The binder covers a patch of strands and neighbouring loops on a Kingella protein annotated as containing a cyanophage baseplate Pam3 plug gp18 domain. Acidic side chains lie among small and hydrophobic ones across this surface. All structures and binding outcomes here are computed, and none has been tested by experiment.

The target sequence is: MLALTLADANDFVIEAELDGAEYALHFAWNDENSYWALGLENADGVMQFEGLRICPNVDILAGLRYLDVPQGVLFCDGEPDRMAFVDERAQMIYAGADDVFV

The starting nanobody, our first working design, is: QVQLQESGGGLVQAGGSLRLSCAASGGTVSNYNMGWFRQAPGKEREFVAASTRLMGRTYYADSVRGRFTISRDNAKNTVYLEMNSLKPEDTAVYYCAATLDNVFLHNGGLKFDFWGQGTQVTVSS

Modelled complex:
């Protein structure tokens, strides 16, 4: 399992290697509606999705695996308010396809 | 621990070109996210350019976009900053920086861990 390192900013990008492939994860805080929006960009620079609301404790990639996205489970552990990542009250976690033990 | 040494600074006429080099030792540049920053007298250090380790992306401050190019030569363990169409406002001490952190901001707000000593660039009108 991998915990993603996040920034104290309203808008940032994370580059991560997930299951041997490279992705850019775009995080943007929607101040009007108080949520984090997620976008995912593949290694070729092609956005697979964007503007996805991050909800706590769900498989964020559910229903999106027909796109060029990681095949494991990406989820937010904790309530993702604006400061939750900085304050370590929430974490973005990736469980790789080989980390699933069921 | 990686150590960084800048070179290639100097005096150049406005409209001219200059290439800065950042030689690394004690570490391999391909393992780091690399950046260039600059600081003019009496001003805060500002972001110039970055090159990411994983996806090979480049980011530039708006003030230099289209004029400056960051690149790597892994065989020489060196990072470059090509500076074209130089202006007097580009006059500053230029610093090379490195980090293992993979979080990036368009405005260069990412914290860099390792820094060079700097090289002076002076652009005369």
């Amino acid at each position: 399992m991998l915990a993603l390192t996040l920034a104290d900013a309203n808008d940032f990008v994370i580059e991560a290697e997930l299951d041997g492939a490279e992705y850019a994860l775009h995080f943007a805080w929607n101040d009007e509606n108080s949520y984090w929006a997620l976008g995912l960009e593949n290694a070729d620079g092609v956005m697979q999705f964007e503007g996805l609301r991050i909800c706590p404790n769900v498989d964020i990639l559910a229903g999106l695996r027909y796109l060029d996205v990681p095949q494991g489970v990406l989820f937010c552990d904790g309530e993702p308010d604006r400061m939750a990542f900085v304050d370590e009250r929430a974490q973005m976690i990736y469980a790789g396809a080989d980390d699933v033990f069921v | 621990q990686v150590q960084l040494q800048e070179s290639g600074g100097g005096l150049v006429q406005a409209g001219g070109s200059l290439r800065l080099s950042c030689a690394a030792s004690g570490g391999t540049v391909s393992n780091y996210n690399m950046g260039w920053f600059r600081q003019a007298p009496g001003k805060e250090r500002e972001f110039v350019a970055a090159s990411t380790r994983l996806m090979g992306r480049t980011y530039y401050a708006d003030s230099v976009r289209g004029r400056f190019t960051i690149s790597r030569d892994n065989a020489k363990n060196t990072v470059y900053l090509e500076m074209n169409s130089l202006k007097p406002e580009d006059t500053a001490v230029y610093y090379c920086a490195a980090t293992l952190d993979n979080v990036f901001l368009h405005n260069g707000g990412l914290k860099f861990d390792f820094w060079g000593q700097g090289t002076q660039v002076t652009v005369s009108s």

Numbering runs sequentially along each chain and follows no antibody scheme. Every substitution is in the binder, at positions 52 to 59 in CDR2 or 102 to 106 in CDR3.

Does L54I compromise predicted binding relative to the working design? No, it roughly matches it. Leu54 packs against the target's Glu15 and Ala16, and isoleucine keeps those contacts while also reaching Glu22. An aliphatic side chain of the same size seems to do the same job. With no clear gain, leucine stays.

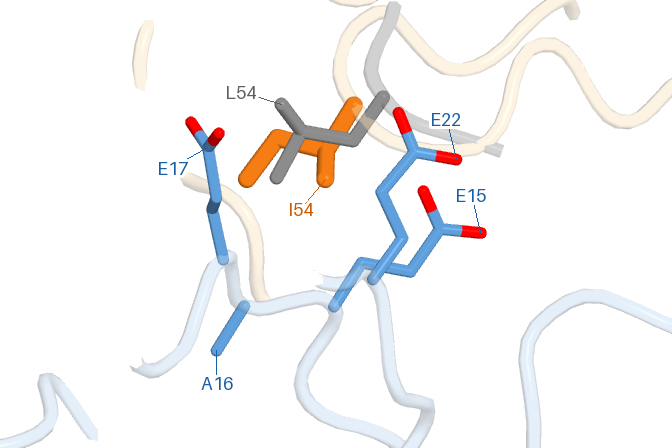
L54I is shown near target Glu15, Ala16, Glu17 and Glu22, with the old side chain gray, the new one orange and the target's residues blue. Only one of the repeated predictions is pictured each time, with dashes for its possible hydrogen bonds; the text follows the consensus of the predictions, so the two can differ.

Should R57Y be considered a downgrade in predicted binding? Yes, a large one. Arg57 packs against the target's Glu41 and forms a salt bridge with it. With tyrosine, no reliable bound structure emerges, plausibly because a neutral ring cannot replace that charge pairing.

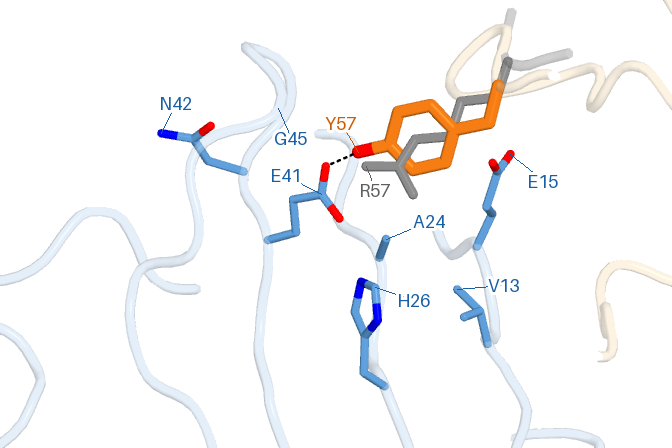
R57Y is shown near target Glu41, Asn42 and Gly45.

After M55F, does predicted binding go down? Yes, sharply. Met55 makes a backbone hydrogen bond to the target's Glu15 and lies against Glu15, Tyr23, Ala24 and Ala43. The phenylalanine design cannot be placed with confidence. A rigid ring may be unable to follow a surface that flexible methionine fits.

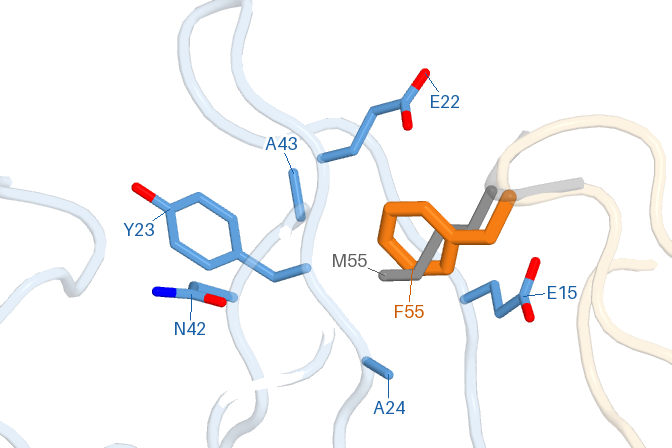
M55F is shown near target Glu15, Tyr23, Ala24 and Ala43.

Would adopting Y59N improve predicted binding? No, it is a setback. Tyr59 only grazes the target's Val13 and Glu15, yet with the shorter asparagine the binding position becomes uncertain. Such light contacts do not explain the loss.

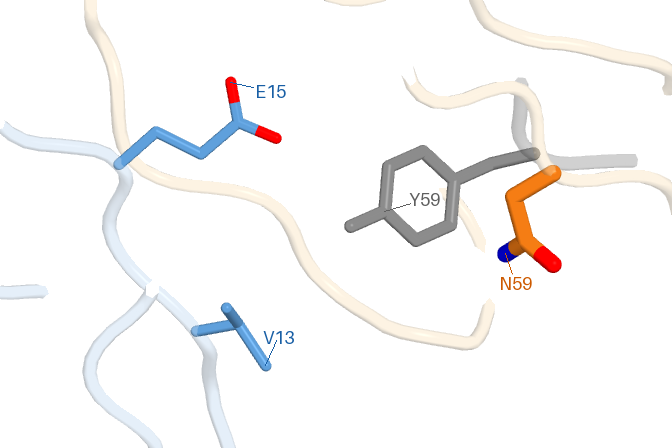
Y59N is shown near target Val13 and Glu15.

Suppose N102D/H106R were present: would the nanobody be a poorer binder in the model? No, a better one. Asp102, like asparagine, packs on the target's Glu15 and shares a backbone-to-backbone hydrogen bond with it. Neither histidine nor arginine at 106 touches the target steadily. The contacts do not explain the gain, and neither substitution can be credited alone. Both enter the working design.

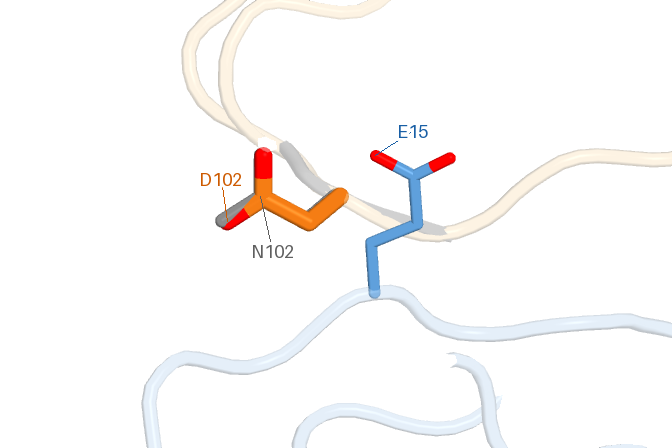
N102D is shown beside target Glu15.

Does V103S/L105P compromise predicted binding? No, it improves it. Val103 lies against the target's Thr5, Leu6, Ala7, Phe12 and Ile14, whereas serine packs only on Ala7. At 105, leucine's contact with target Phe12 gives way to proline's with Ala9. Meanwhile, the binder's Arg106 now packs on target Asp11 and bonds to it backbone to backbone.

Proline restricts the backbone, so the pair may settle CDR3 into a shape that follows the target strand further. Both substitutions are carried forward.

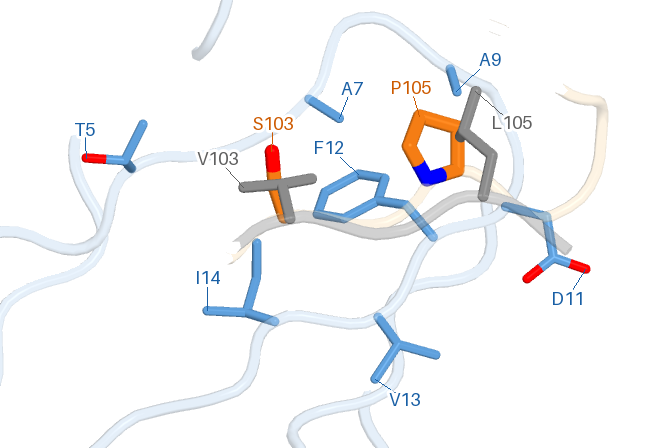
V103S/L105P is shown near target Ala7, Ala9, Asp11, Phe12 and Ile14.

Is T52S a downgrade in predicted binding? No, an upgrade. Serine keeps threonine's hydrogen bond to the target's Glu15 but gives up its packing there, and the binder's Tyr59 gains a hydrogen bond to the same glutamate. Removing a methyl group may leave room for both hydroxyls to engage it. Ser52 joins the working design.

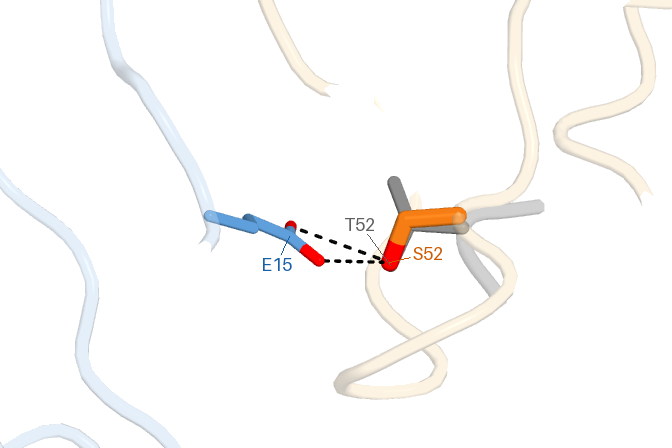
T52S is shown beside target Glu15.

After L54F/Y59T, does predicted binding fall? Yes, a long way. Leu54 packs on the target's Glu15 and Ala16, and Tyr59 hydrogen-bonds to Glu15, but the new design has no dependable bound structure. Threonine is probably too short to supply that bond, and phenylalanine may crowd leucine's site. This pair alone cannot separate the effects.

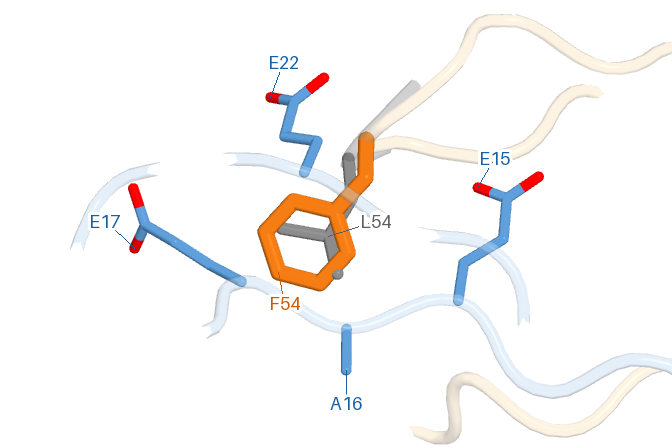
L54F is shown near target Glu15, Ala16, Glu17 and Glu22.

Would switching to Y59H/D102E improve predicted binding? No, it is a major setback. Tyr59 and Asp102 both hydrogen-bond to the target's Glu15, and with their replacements the model finds no convincing placement. Histidine has less reach than tyrosine, while glutamate extends a negative charge further near an acidic surface. Either could contribute.

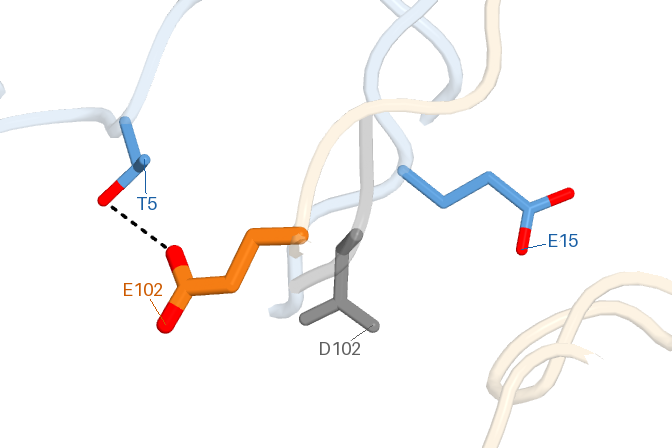
D102E is shown near target Thr5 and Glu15.

With S52L/L54Y present, would the nanobody be a poorer binder in the model? Yes, far poorer. Leucine at 52 removes the hydroxyl that bonds to the target's Glu15, and tyrosine at 54 puts a large ring where leucine meets Glu15 and Ala16. No trustworthy complex results, so crowding and the lost bond remain possible causes.

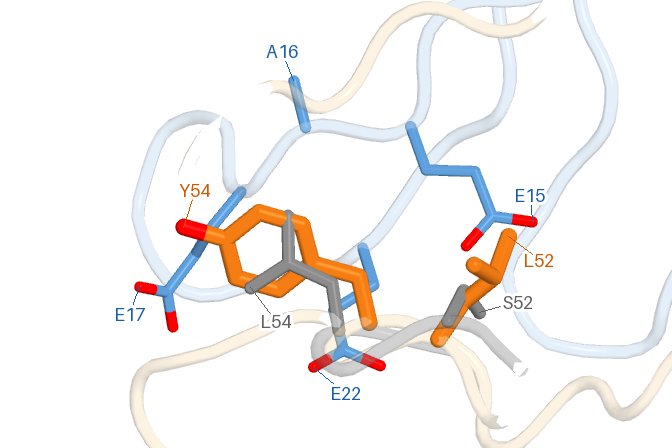
S52L/L54Y is shown near target Glu15, Ala16, Glu17 and Glu22.

Does M55F/D102E compromise predicted binding? Yes, severely. Phe55 lacks methionine's backbone hydrogen bond to the target's Glu15 and leaves Tyr23, Ala24 and Ala43, lying instead against Glu15, Ala16, Glu17 and Glu22. Glu102 loses the backbone bond to Glu15 and only brushes target Thr5 and Val13.

The binder's Arg57 gains a salt bridge to Glu15, and Ser103 packs on target Ile14. However, Leu54, Phe104 and Pro105 lose their packing on target Ala16, Glu15 and Ala9, respectively. Both loops appear to shift, and the new contacts do not compensate.

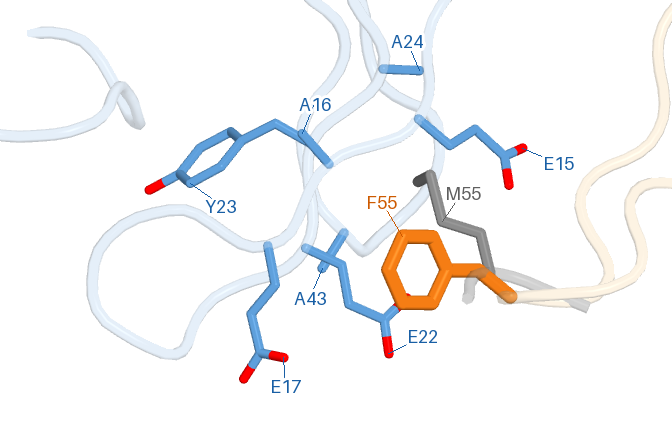
M55F is shown near target Glu15, Ala16, Glu17, Glu22 and Tyr23.

Should S103G count as a downgrade in predicted binding? Yes, it should. In the working design, Ser103 lightly touches the target's Thr5, Ala7, Val13 and Ile14. Glycine brushes only Val13 and Ile14, although the binder's Leu54 gains packing on target Glu17 and Glu22. With so little contact at stake, glycine's extra backbone freedom may be what costs the loop.

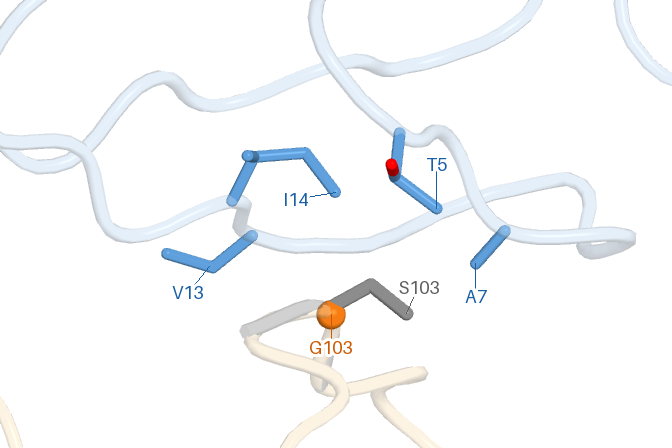
S103G is shown near target Thr5, Ala7, Val13 and Ile14.

After D102F/R106H, does predicted binding drop? Yes, steeply. Phe102 loses the backbone bond to the target's Glu15 and merely skims Val13, Ile14 and Glu15. His106 still packs on target Asp11 but lacks arginine's backbone bond to it. The binder's Phe104, Pro105 and Met55 also lose packing, while Leu54 reaches target Glu17 and Glu22. The pair seems to loosen CDR3 from the strand, showing how side chains can affect bonds made by the backbone.

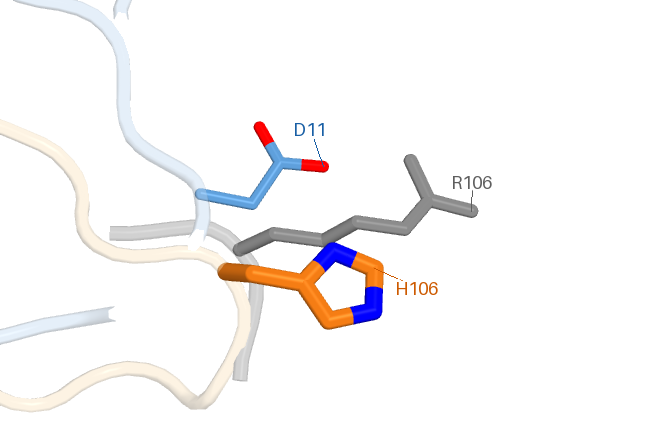
R106H is shown beside target Asp11.

Would adopting M55W/D102V improve predicted binding? No, it sets it far back. Met55 and Asp102 both pack on the target's Glu15 and make backbone hydrogen bonds with it, whereas the new design cannot be positioned reliably. Tryptophan may fit methionine's site poorly, as phenylalanine seems to, but branched, nonpolar valine could also disturb CDR3.

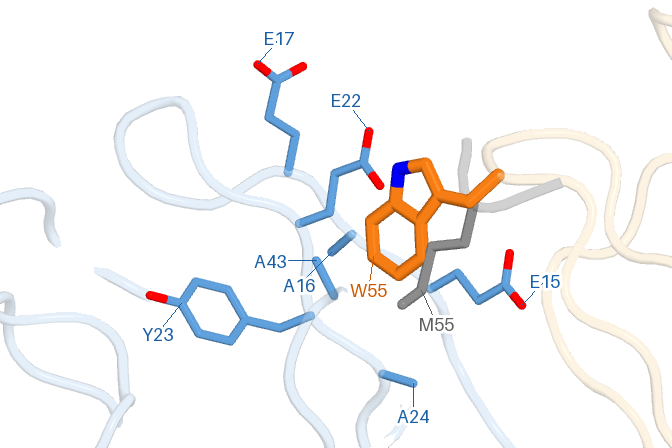
M55W is shown near target Glu15, Glu22, Tyr23, Ala24 and Ala43.

Suppose L54F were present alone: would the nanobody be a poorer binder in the model? Yes, much poorer. The ring keeps leucine's contacts with the target's Glu15 and Ala16 and adds Glu17 and Glu22. Yet the binder's Met55, Asp102 and Pro105 lose their packing on target Glu22, Glu15 and Ala9, respectively. Extra bulk here appears to unseat other parts of the interface, which could also account for the earlier pairs with a ring at 54.

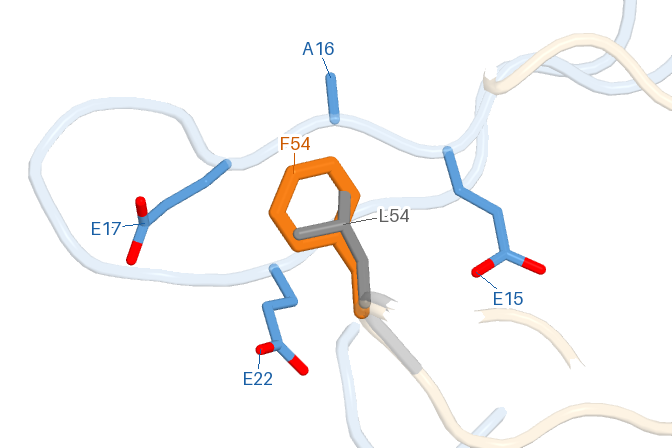
L54F is shown near target Glu15, Ala16, Glu17 and Glu22.

Does P105T compromise predicted binding? Yes, it weakens it. Pro105 now rests on the target's Ala7, Ala9 and Phe12. Threonine keeps Ala9 and Phe12, but the neighbouring Arg106 loses both its packing and its backbone bond with target Asp11. This supports the idea that proline holds the next residue against the strand.

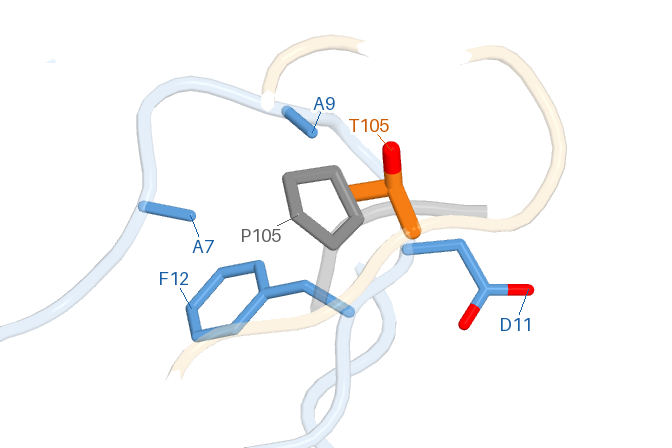
P105T is shown near target Ala7, Ala9, Asp11 and Phe12.

Is L54D/M55L a downgrade in predicted binding? Yes, a severe one. Leu54 and Met55 together cover the target's Glu15, Ala16, Glu22, Tyr23, Ala24 and Ala43, and replacing them leaves no credible bound structure. Aspartate may be repelled by the glutamates, and branched leucine may lack methionine's reach. Their separate effects are unknown.

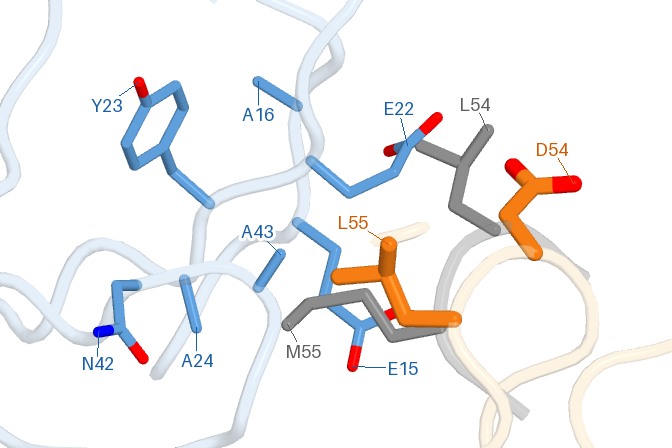
L54D/M55L is shown near target Glu15, Ala16, Glu22, Tyr23, Ala24 and Ala43.

The best design overall carries T52S/N102D/V103S/L105P/H106R. Its interface is modelled with confidence, and it is predicted to bind far better than the starting nanobody.

Its sequence is: QVQLQESGGGLVQAGGSLRLSCAASGGTVSNYNMGWFRQAPGKEREFVAASSRLMGRTYYADSVRGRFTISRDNAKNTVYLEMNSLKPEDTAVYYCAATLDDSFPRNGGLKFDFWGQGTQVTVSS

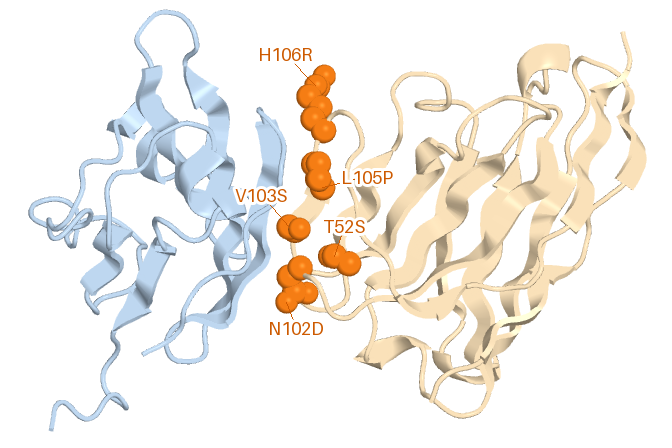
The final complex is shown with the target pale blue, the binder pale orange and the side chains that differ from the start as orange spheres.

The predictions favor a binder built around the target's Glu15. In CDR2, that means a small hydroxyl side chain at 52 and tyrosine at 59 to hydrogen-bond with it, leucine or isoleucine at 54, and flexible methionine at 55 reaching toward target Tyr23, Ala24 and Ala43. Arginine at 57 supplies a salt bridge to target Glu41 and a hydrogen bond to the backbone of Asn42.

In CDR3, they favor backbone pairing along the target strand: Asp102 with Glu15, Phe104 with Val13, and Arg106 with Asp11. Serine at 103 and proline at 105 appear to support that arrangement, with proline resting on target Ala7, Ala9 and Phe12. The case for Asp102 and Arg106 is less direct, since neither position is changed alone.

The predictions argue against aromatic rings at 54, 55 and 57, a shorter side chain at 59, glycine at 103 and threonine at 105. Paired substitutions also cast doubt on leucine at 52 or 55, an acid at 54, and larger or nonpolar residues at 102. Extra local contact is not favored when it comes at the cost of the fit around Glu15 and along its strand.